Client: The target is an OmpR/PhoB-type domain-containing protein from Sphingomonas.

Target sequence: MASSAFFGERPGARWRPVIDCRTAIARRGALTLMDDPIEILRHGVPMGLSPTETALIALLVRRGRATQGEIAALFADVGSSAAHLSVNIFRIRRKFAAAGAPDPVEVLRGWGLRLRVEPDARGSTSLWIGGSGDIAAGMTR

Starting minibinder: FNLEALDGFSSAQLQAILDRGRRGTSGRDRGRDKRIVRAIVADYSSDTSDVVVDAAVDFINFSRLLQ

Here is the predicted structure of the unmutated complex.
Amino acid sequence: MASSAFFGERPGARWRPVIDCRTAIARRGALTLMDDPIEILRHGVPMGLSPTETALIALLVRRGRATQGEIAALFADVGSSAAHLSVNIFRIRRKFAAAGAPDPVEVLRGWGLRLRVEPDARGSTSLWIGGSGDIAAGMTR
Amino acid sequence: FNLEALDGFSSAQLQAILDRGRRGTSGRDRGRDKRIVRAIVADYSSDTSDVVVDAAVDFINFSRLLQ
Repeated sequence: MASSAFFGERPGARWRPVIDCRTAIARRGALTLMDDPIEILRHGVPMGLSPTETALIALLVRRGRATQGEIAALFADVGSSAAHLSVNIFRIRRKFAAAGAPDPVEVLRGWGLRLRVEPDARGSTSLWIGGSGDIAAGMTR
Repeated sequence: FNLEALDGFSSAQLQAILDRGRRGTSGRDRGRDKRIVRAIVADYSSDTSDVVVDAAVDFINFSRLLQ
């Protein structure tokens, strides 16, 4: 069974192993954080987030929640400003709504943000981290 | 609040609405806030309907929650 050809039936198509070619950095419920390029997929479909929006959702996928200070540091690292947080959350919410997805961002007044976890197709909301060298303890919250 | 009502604004325009709205509204008198926000929205859009203005007021107030 392992020796059978991949599921590419049409020789004229540009085949590569679907989804197995890219490295997932992390997954939480329906969301997957991909590497090369960095992006967020939902149920395997790209969400079309901007770089700043991607960074914010990636932080929430990896950590579950983020304080105001952590968010400000993130925005500074990507060359933006925490003053733009409201617009970035608005844009994220619109893109998720356009995809028929539940709102992924919960605002915790005076504290920061928490990821509102949509279960994956199997009902799981668990965090998964790619690679053997990752420290899982900092990723569960 | 009605996210679709704000689809007509660019990110720069939304940020300008927030900046001006934070300076100009109290968040405690919706009627007065709506009058102020309607004037702000008029600078960026011909659509100053209650649907748009209500959404803009809600957006400004949402921004305050992130404080």

Consultant: Every structure and every effect on binding here is computed rather than measured.

Client: What does F59M+F62W+L65F do to the binder in the first trial?

Consultant: It ranks worse than the start, which remains the parent, our best design so far. In binder helix 4, F59 rests against target S86, V87 and F90, F62 against S86, I89, R93 and V107, and L65 against R109. Reshaping all three may spoil the fit, but the variant has no reliable placement.

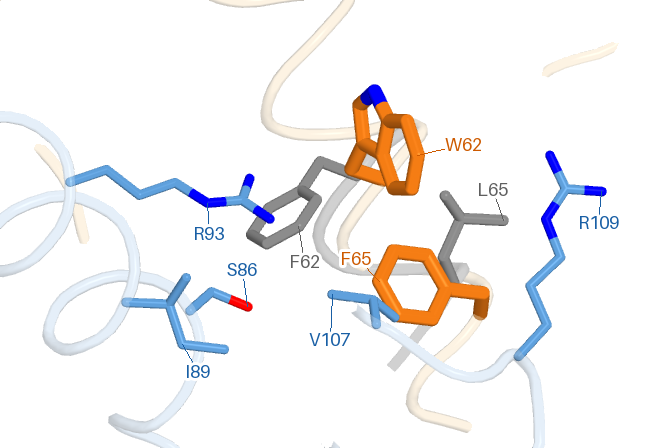
F62W+L65F overlaid on the parent's pose near target I89, R93 and R109, with old side chains gray, new ones orange and target residues blue. Throughout, dashed lines are the polar contacts of just the one model drawn; the description keeps to bonds found in a majority of the models.

Client: And L6I+Q15N+L65Y?

Consultant: That underperforms in silico. Binder L6 touches target F90, while Q15 in helix 2 hydrogen-bonds to target H84 and the A83 backbone. The shorter asparagine might not reach them, though the new contacts are uncertain and the other changes could matter.

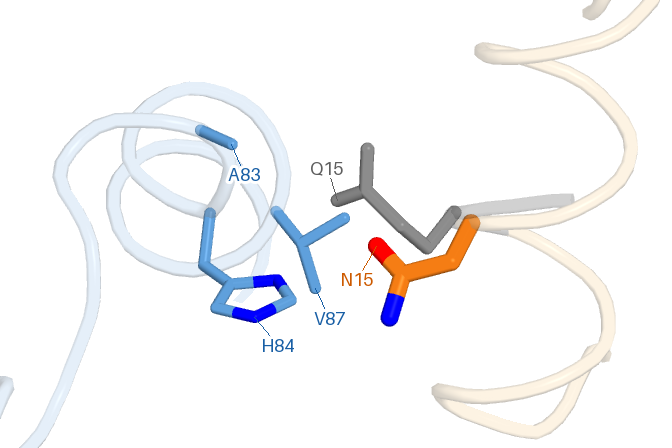
Q15N overlaid on the parent's pose beside target A83, H84 and V87.

Client: How about E4Q+L6I+S11F?

Consultant: It ranks lower. Binder E4 has no consistent partner, but S11 hydrogen-bonds to target R91, which a phenylalanine side chain cannot do. Isoleucine's branching may also suit target F90 less well. Without a dependable pose, both are inferences.

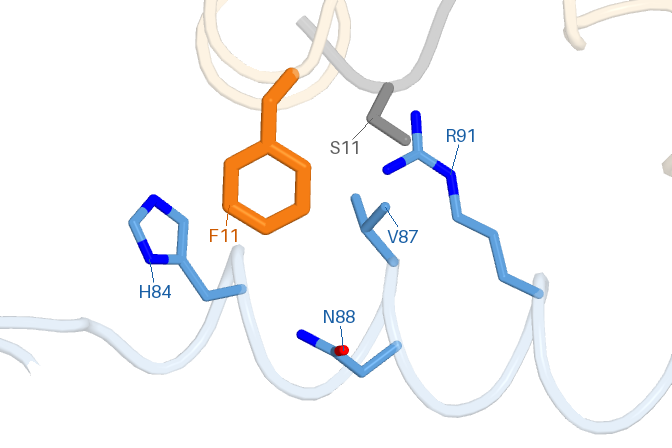
S11F beside target H84, V87, N88 and R91.

Client: What happens with S10Q+F59Y?

Consultant: It is predicted to destabilize the complex. Binder loop residue S10 only grazes target R91, whereas F59 lies against the target's hydrophobic V87 and F90. A tyrosine hydroxyl may be hard to accommodate there, although its position is unresolved.

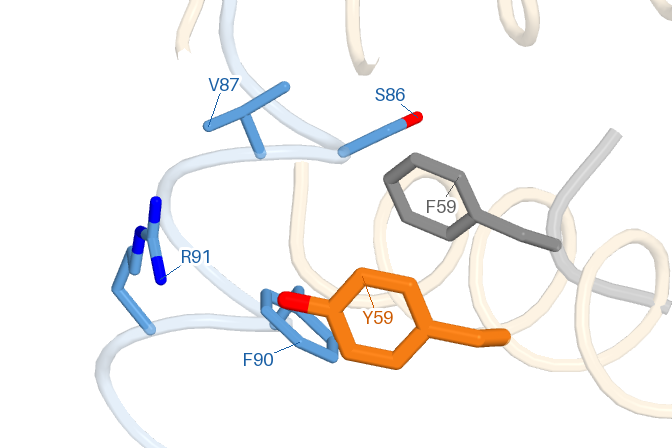
F59Y overlaid on the parent's pose near target S86, V87 and F90.

Client: And L6E+Q15Y+L66A?

Consultant: This is expected to reduce affinity. Binder L66 nestles among target L85, S86, I89 and V107, a surface alanine is probably too small to cover. The trial also puts a charge where leucine met target F90 and replaces a hydrogen-bonding glutamine. No clear binding mode emerges.

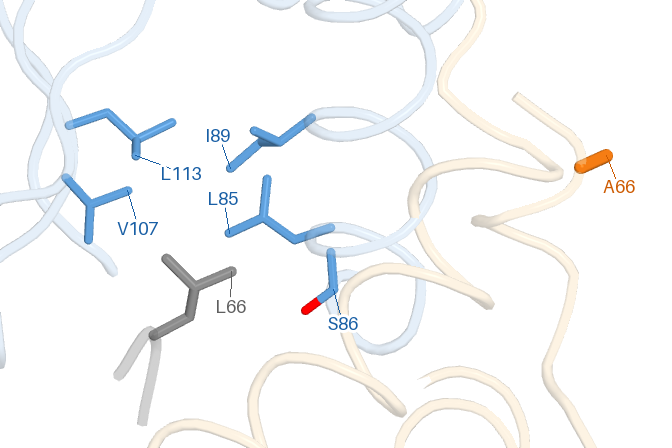
L66A overlaid on the parent's pose near target L85, I89 and V107.

Client: What about S63M+L66F+Q67N?

Consultant: It ranks worse. Binder S63 hydrogen-bonds to target S86, and the L66 and Q67 backbones to target Q68. Methionine lacks serine's hydroxyl, and phenylalanine may crowd the leucine's site, but the variant cannot be placed with confidence.

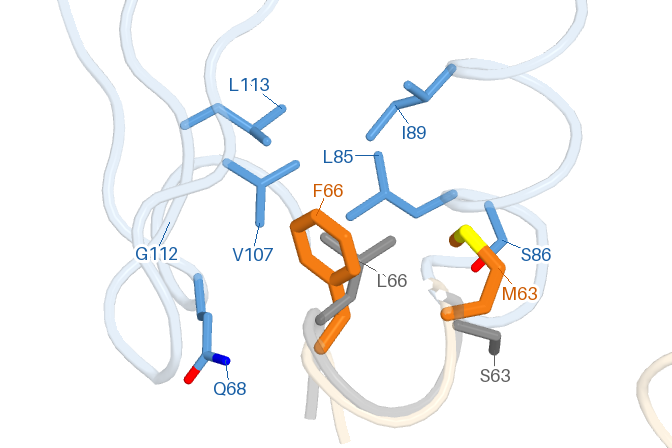
S63M+L66F overlaid on the parent's pose near target Q68, S86 and I89.

Client: What does L65A do alone?

Consultant: It ranks better and becomes the parent. Leucine lies against target R109, while alanine only brushes R109 and G110. A bulky side chain seems unnecessary here, though the contacts do not explain the gain.

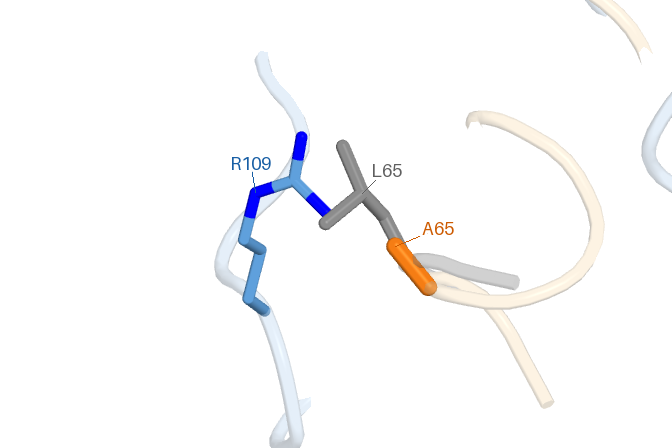
L65A beside target R109.

Client: How does L14Y+A65P fare?

Consultant: It ranks far lower. Binder L14 meets target F90, where tyrosine may be too large, and proline is likely to distort helix 4 beside binder L66. Either could account for the lack of a credible pose.

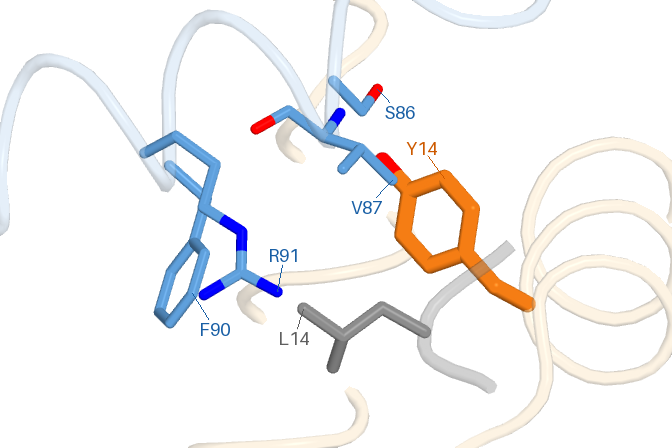
L14Y overlaid on the parent's pose near target V87 and F90.

Client: And S11Y+L14Q+L18Q?

Consultant: That underperforms badly in silico. It replaces the serine bonded to target R91 and makes two helix 2 leucines polar: L14, against target F90, and L18, which skims target S86 and V87. Losing hydrophobic surface is a plausible cause, but the new arrangement is unclear.

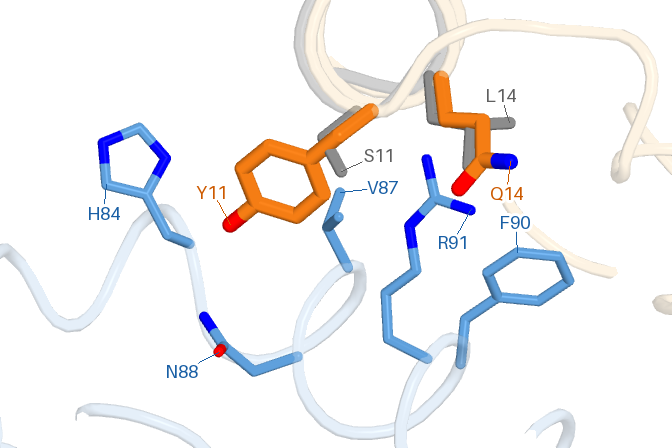
S11Y+L14Q overlaid on the parent's pose near target V87, F90 and R91.

Client: What comes of L3E+S11D+A65E?

Consultant: It is predicted to stabilize the complex, and all three changes carry forward. Binder D11 turns the hydrogen bond with target R91 into a salt bridge and adds contact with V87. Binder E3 keeps target F90 and R94 but loses R93, while E65 just reaches target R109. Negative charge plausibly suits this arginine-rich face, though no change is isolated.

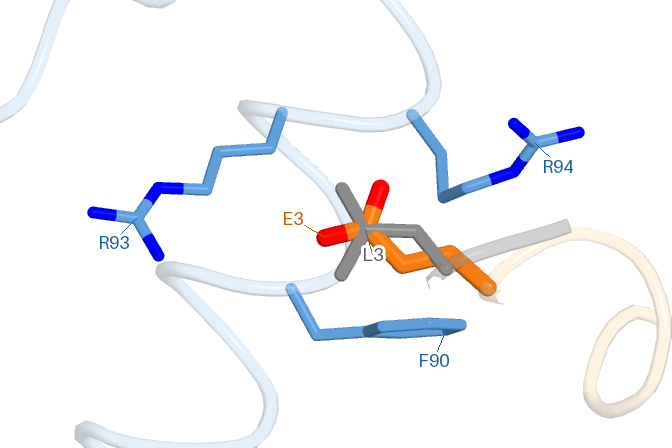
L3E beside target F90, R93 and R94.

Client: What about E4R+F59Y+F62Y?

Consultant: It is expected to reduce affinity sharply. Binder E4 now leans on target R94, which an arginine could repel. Both helix 4 phenylalanines also gain hydroxyls near hydrophobic target residues. The resulting geometry is too uncertain to separate these explanations.

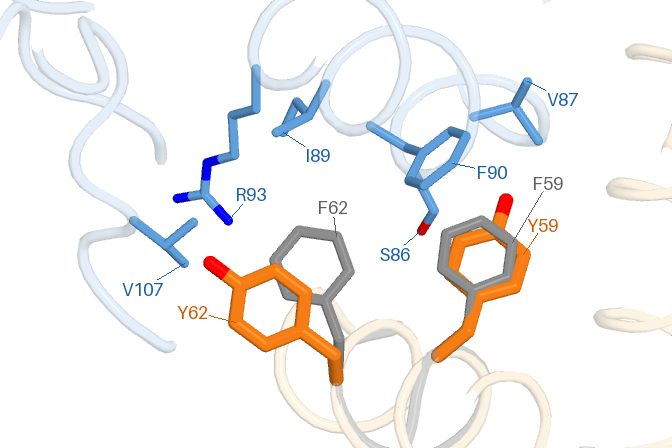
F59Y+F62Y overlaid on the parent's pose near target I89, F90 and V107.

Client: And E4W+F62M+E65D?

Consultant: This ranks far worse. The binder gives up an acid beside target R94 and the ring against I89, R93 and V107, and shortens the acid near R109. Methionine may be a poor substitute for that flat ring, but no trustworthy pose confirms it.

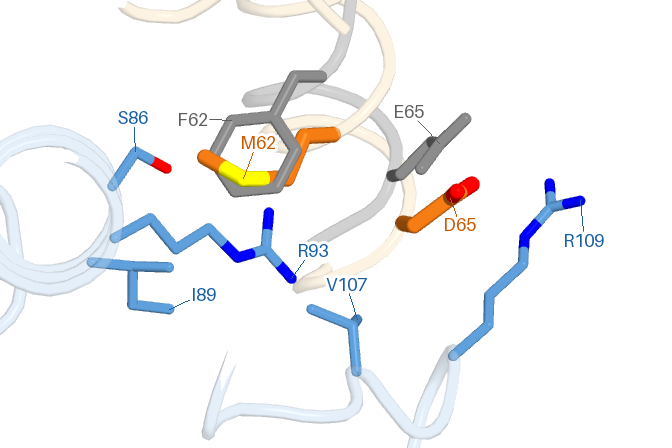
F62M+E65D near target I89, R93, V107 and R109.

Client: What is the effect of G24E+E65A?

Consultant: It ranks worse. Binder position 24, in helix 2, has no lasting target contact either way. Binder A65 touches target R109 more than glutamate does, so closer contact alone does not seem to be enough. Lost charge attraction could matter, as could G24E.

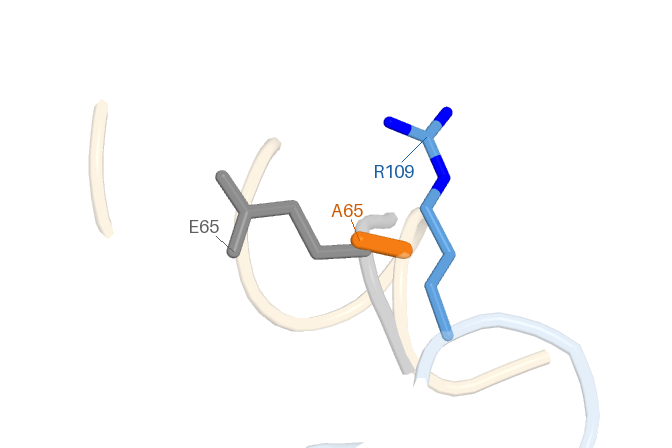
E65A beside target R109.

Client: How does L14I+F62Y+E65H do?

Consultant: It ranks much lower. Binder L14 touches target V87 and F90 in this parent, and isoleucine may fit them differently. F62Y again brings a hydroxyl to the ring facing target I89 and V107, while E65H removes negative charge near R109. The new contacts are undetermined.

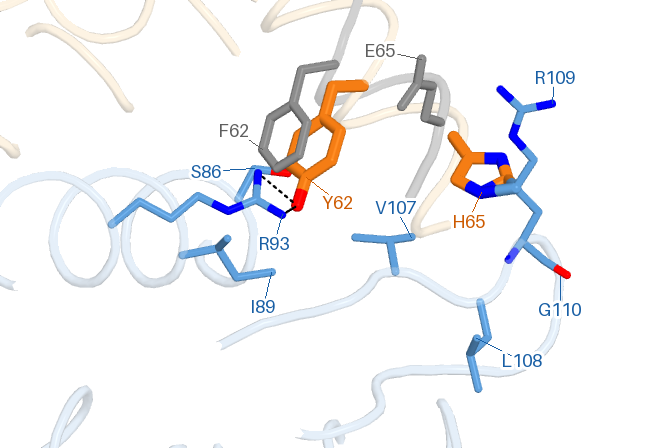
F62Y+E65H near target I89, R93, V107 and R109.

Client: What happens with E3I+S10D+D11W?

Consultant: It is predicted to destabilize the complex greatly. Tryptophan cannot keep binder D11's salt bridge to target R91, making it a reasonable suspect. The changes beside target F90 and in the binder loop may contribute too, and the model settles on no firm placement.

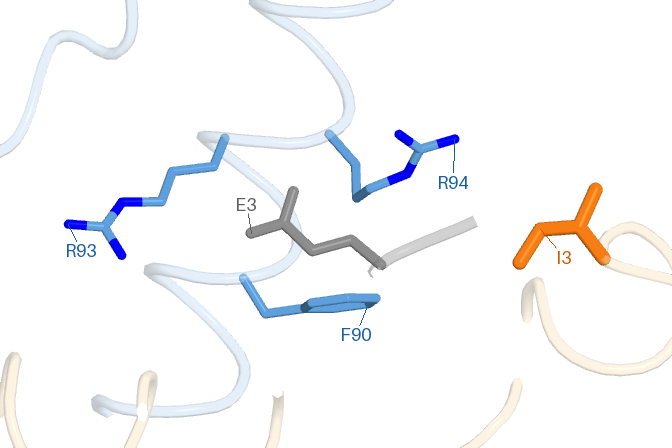
E3I overlaid on the parent's pose near target F90, R93 and R94.

Client: What does F1M+E3L+A56W do?

Consultant: It outperforms the parent in silico and replaces it. Binder L3 regains target R93 alongside F90 and R94, and M1 lightly touches R93. Binder W56 has no steady partner, and F59 loses target V87. Restored leucine packing may help, but the credit cannot be assigned.

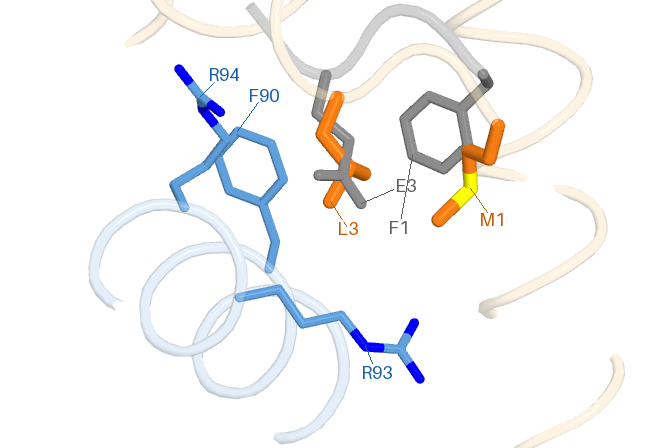
F1M+E3L near target F90, R93 and R94.

Client: And M1L alone?

Consultant: It ranks far worse. Either residue only grazes target R93, yet the binder loses its F9 backbone hydrogen bond to target R91 and D11's contact with target V87. That suggests an indirect shift, whose cause the local contacts do not reveal.

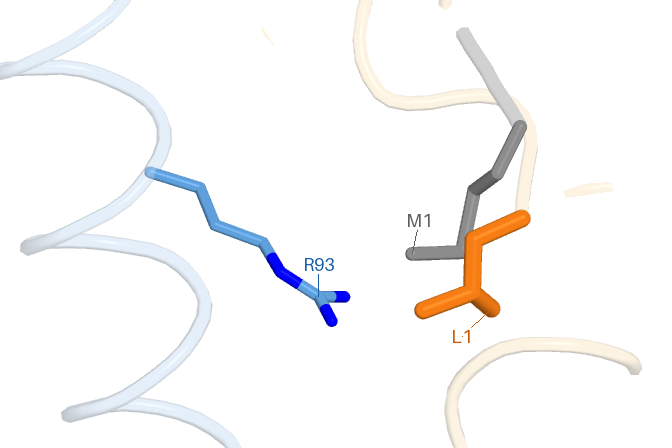
M1L beside target R93.

Client: How about K34R+A39E?

Consultant: It ranks higher and is kept. Both positions lie in binder helix 3, without persistent target contact before or after. Overall charge or helix stability might be involved, but the interface offers no explanation.

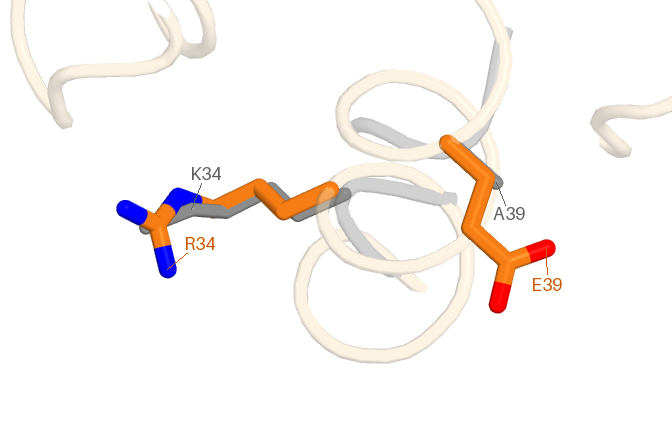
K34R+A39E, with no target residue close enough to draw.

Client: Which design is best overall?

Consultant: That one, which ranks far better than the start and has a confidently predicted interface. It carries F1M+S11D+K34R+A39E+A56W+L65E.

Final sequence: MNLEALDGFSDAQLQAILDRGRRGTSGRDRGRDRRIVREIVADYSSDTSDVVVDAWVDFINFSRELQ

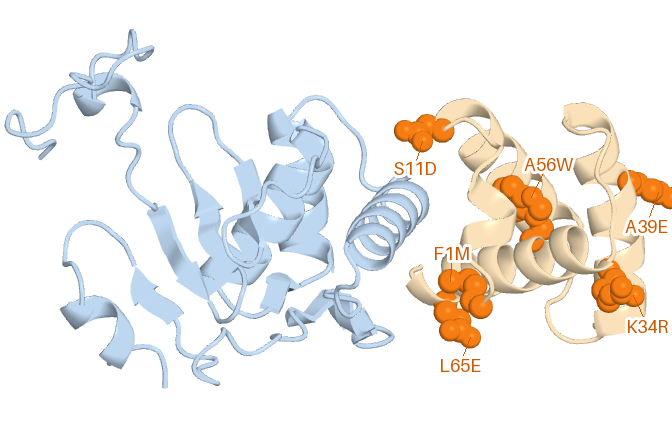
The final complex, with the target pale blue, the binder pale orange and side chains that differ from the start as orange spheres.

Client: What does this target want from a binder?

Consultant: The predictions favor hydrophobic packing bordered by acids. Binder L3, L6, L14 and F59 gather around target F90, while F62 and L66 cover target I89 and V107. Binder D7 and D11 form salt bridges with target R94 and R91. Hydrogen bonds link binder Q15 to target A83 and H84, S63 to target S86, and the F9 and L66 backbones to target R91 and Q68.

They also favor methionine over leucine at binder position 1, and alanine over leucine at 65, where the best design has glutamate. They disfavor designs with aromatics at 11, proline in helix 4, or replacements for L6, L14, Q15, F59, F62 or L66, though those warnings all rest on combined changes.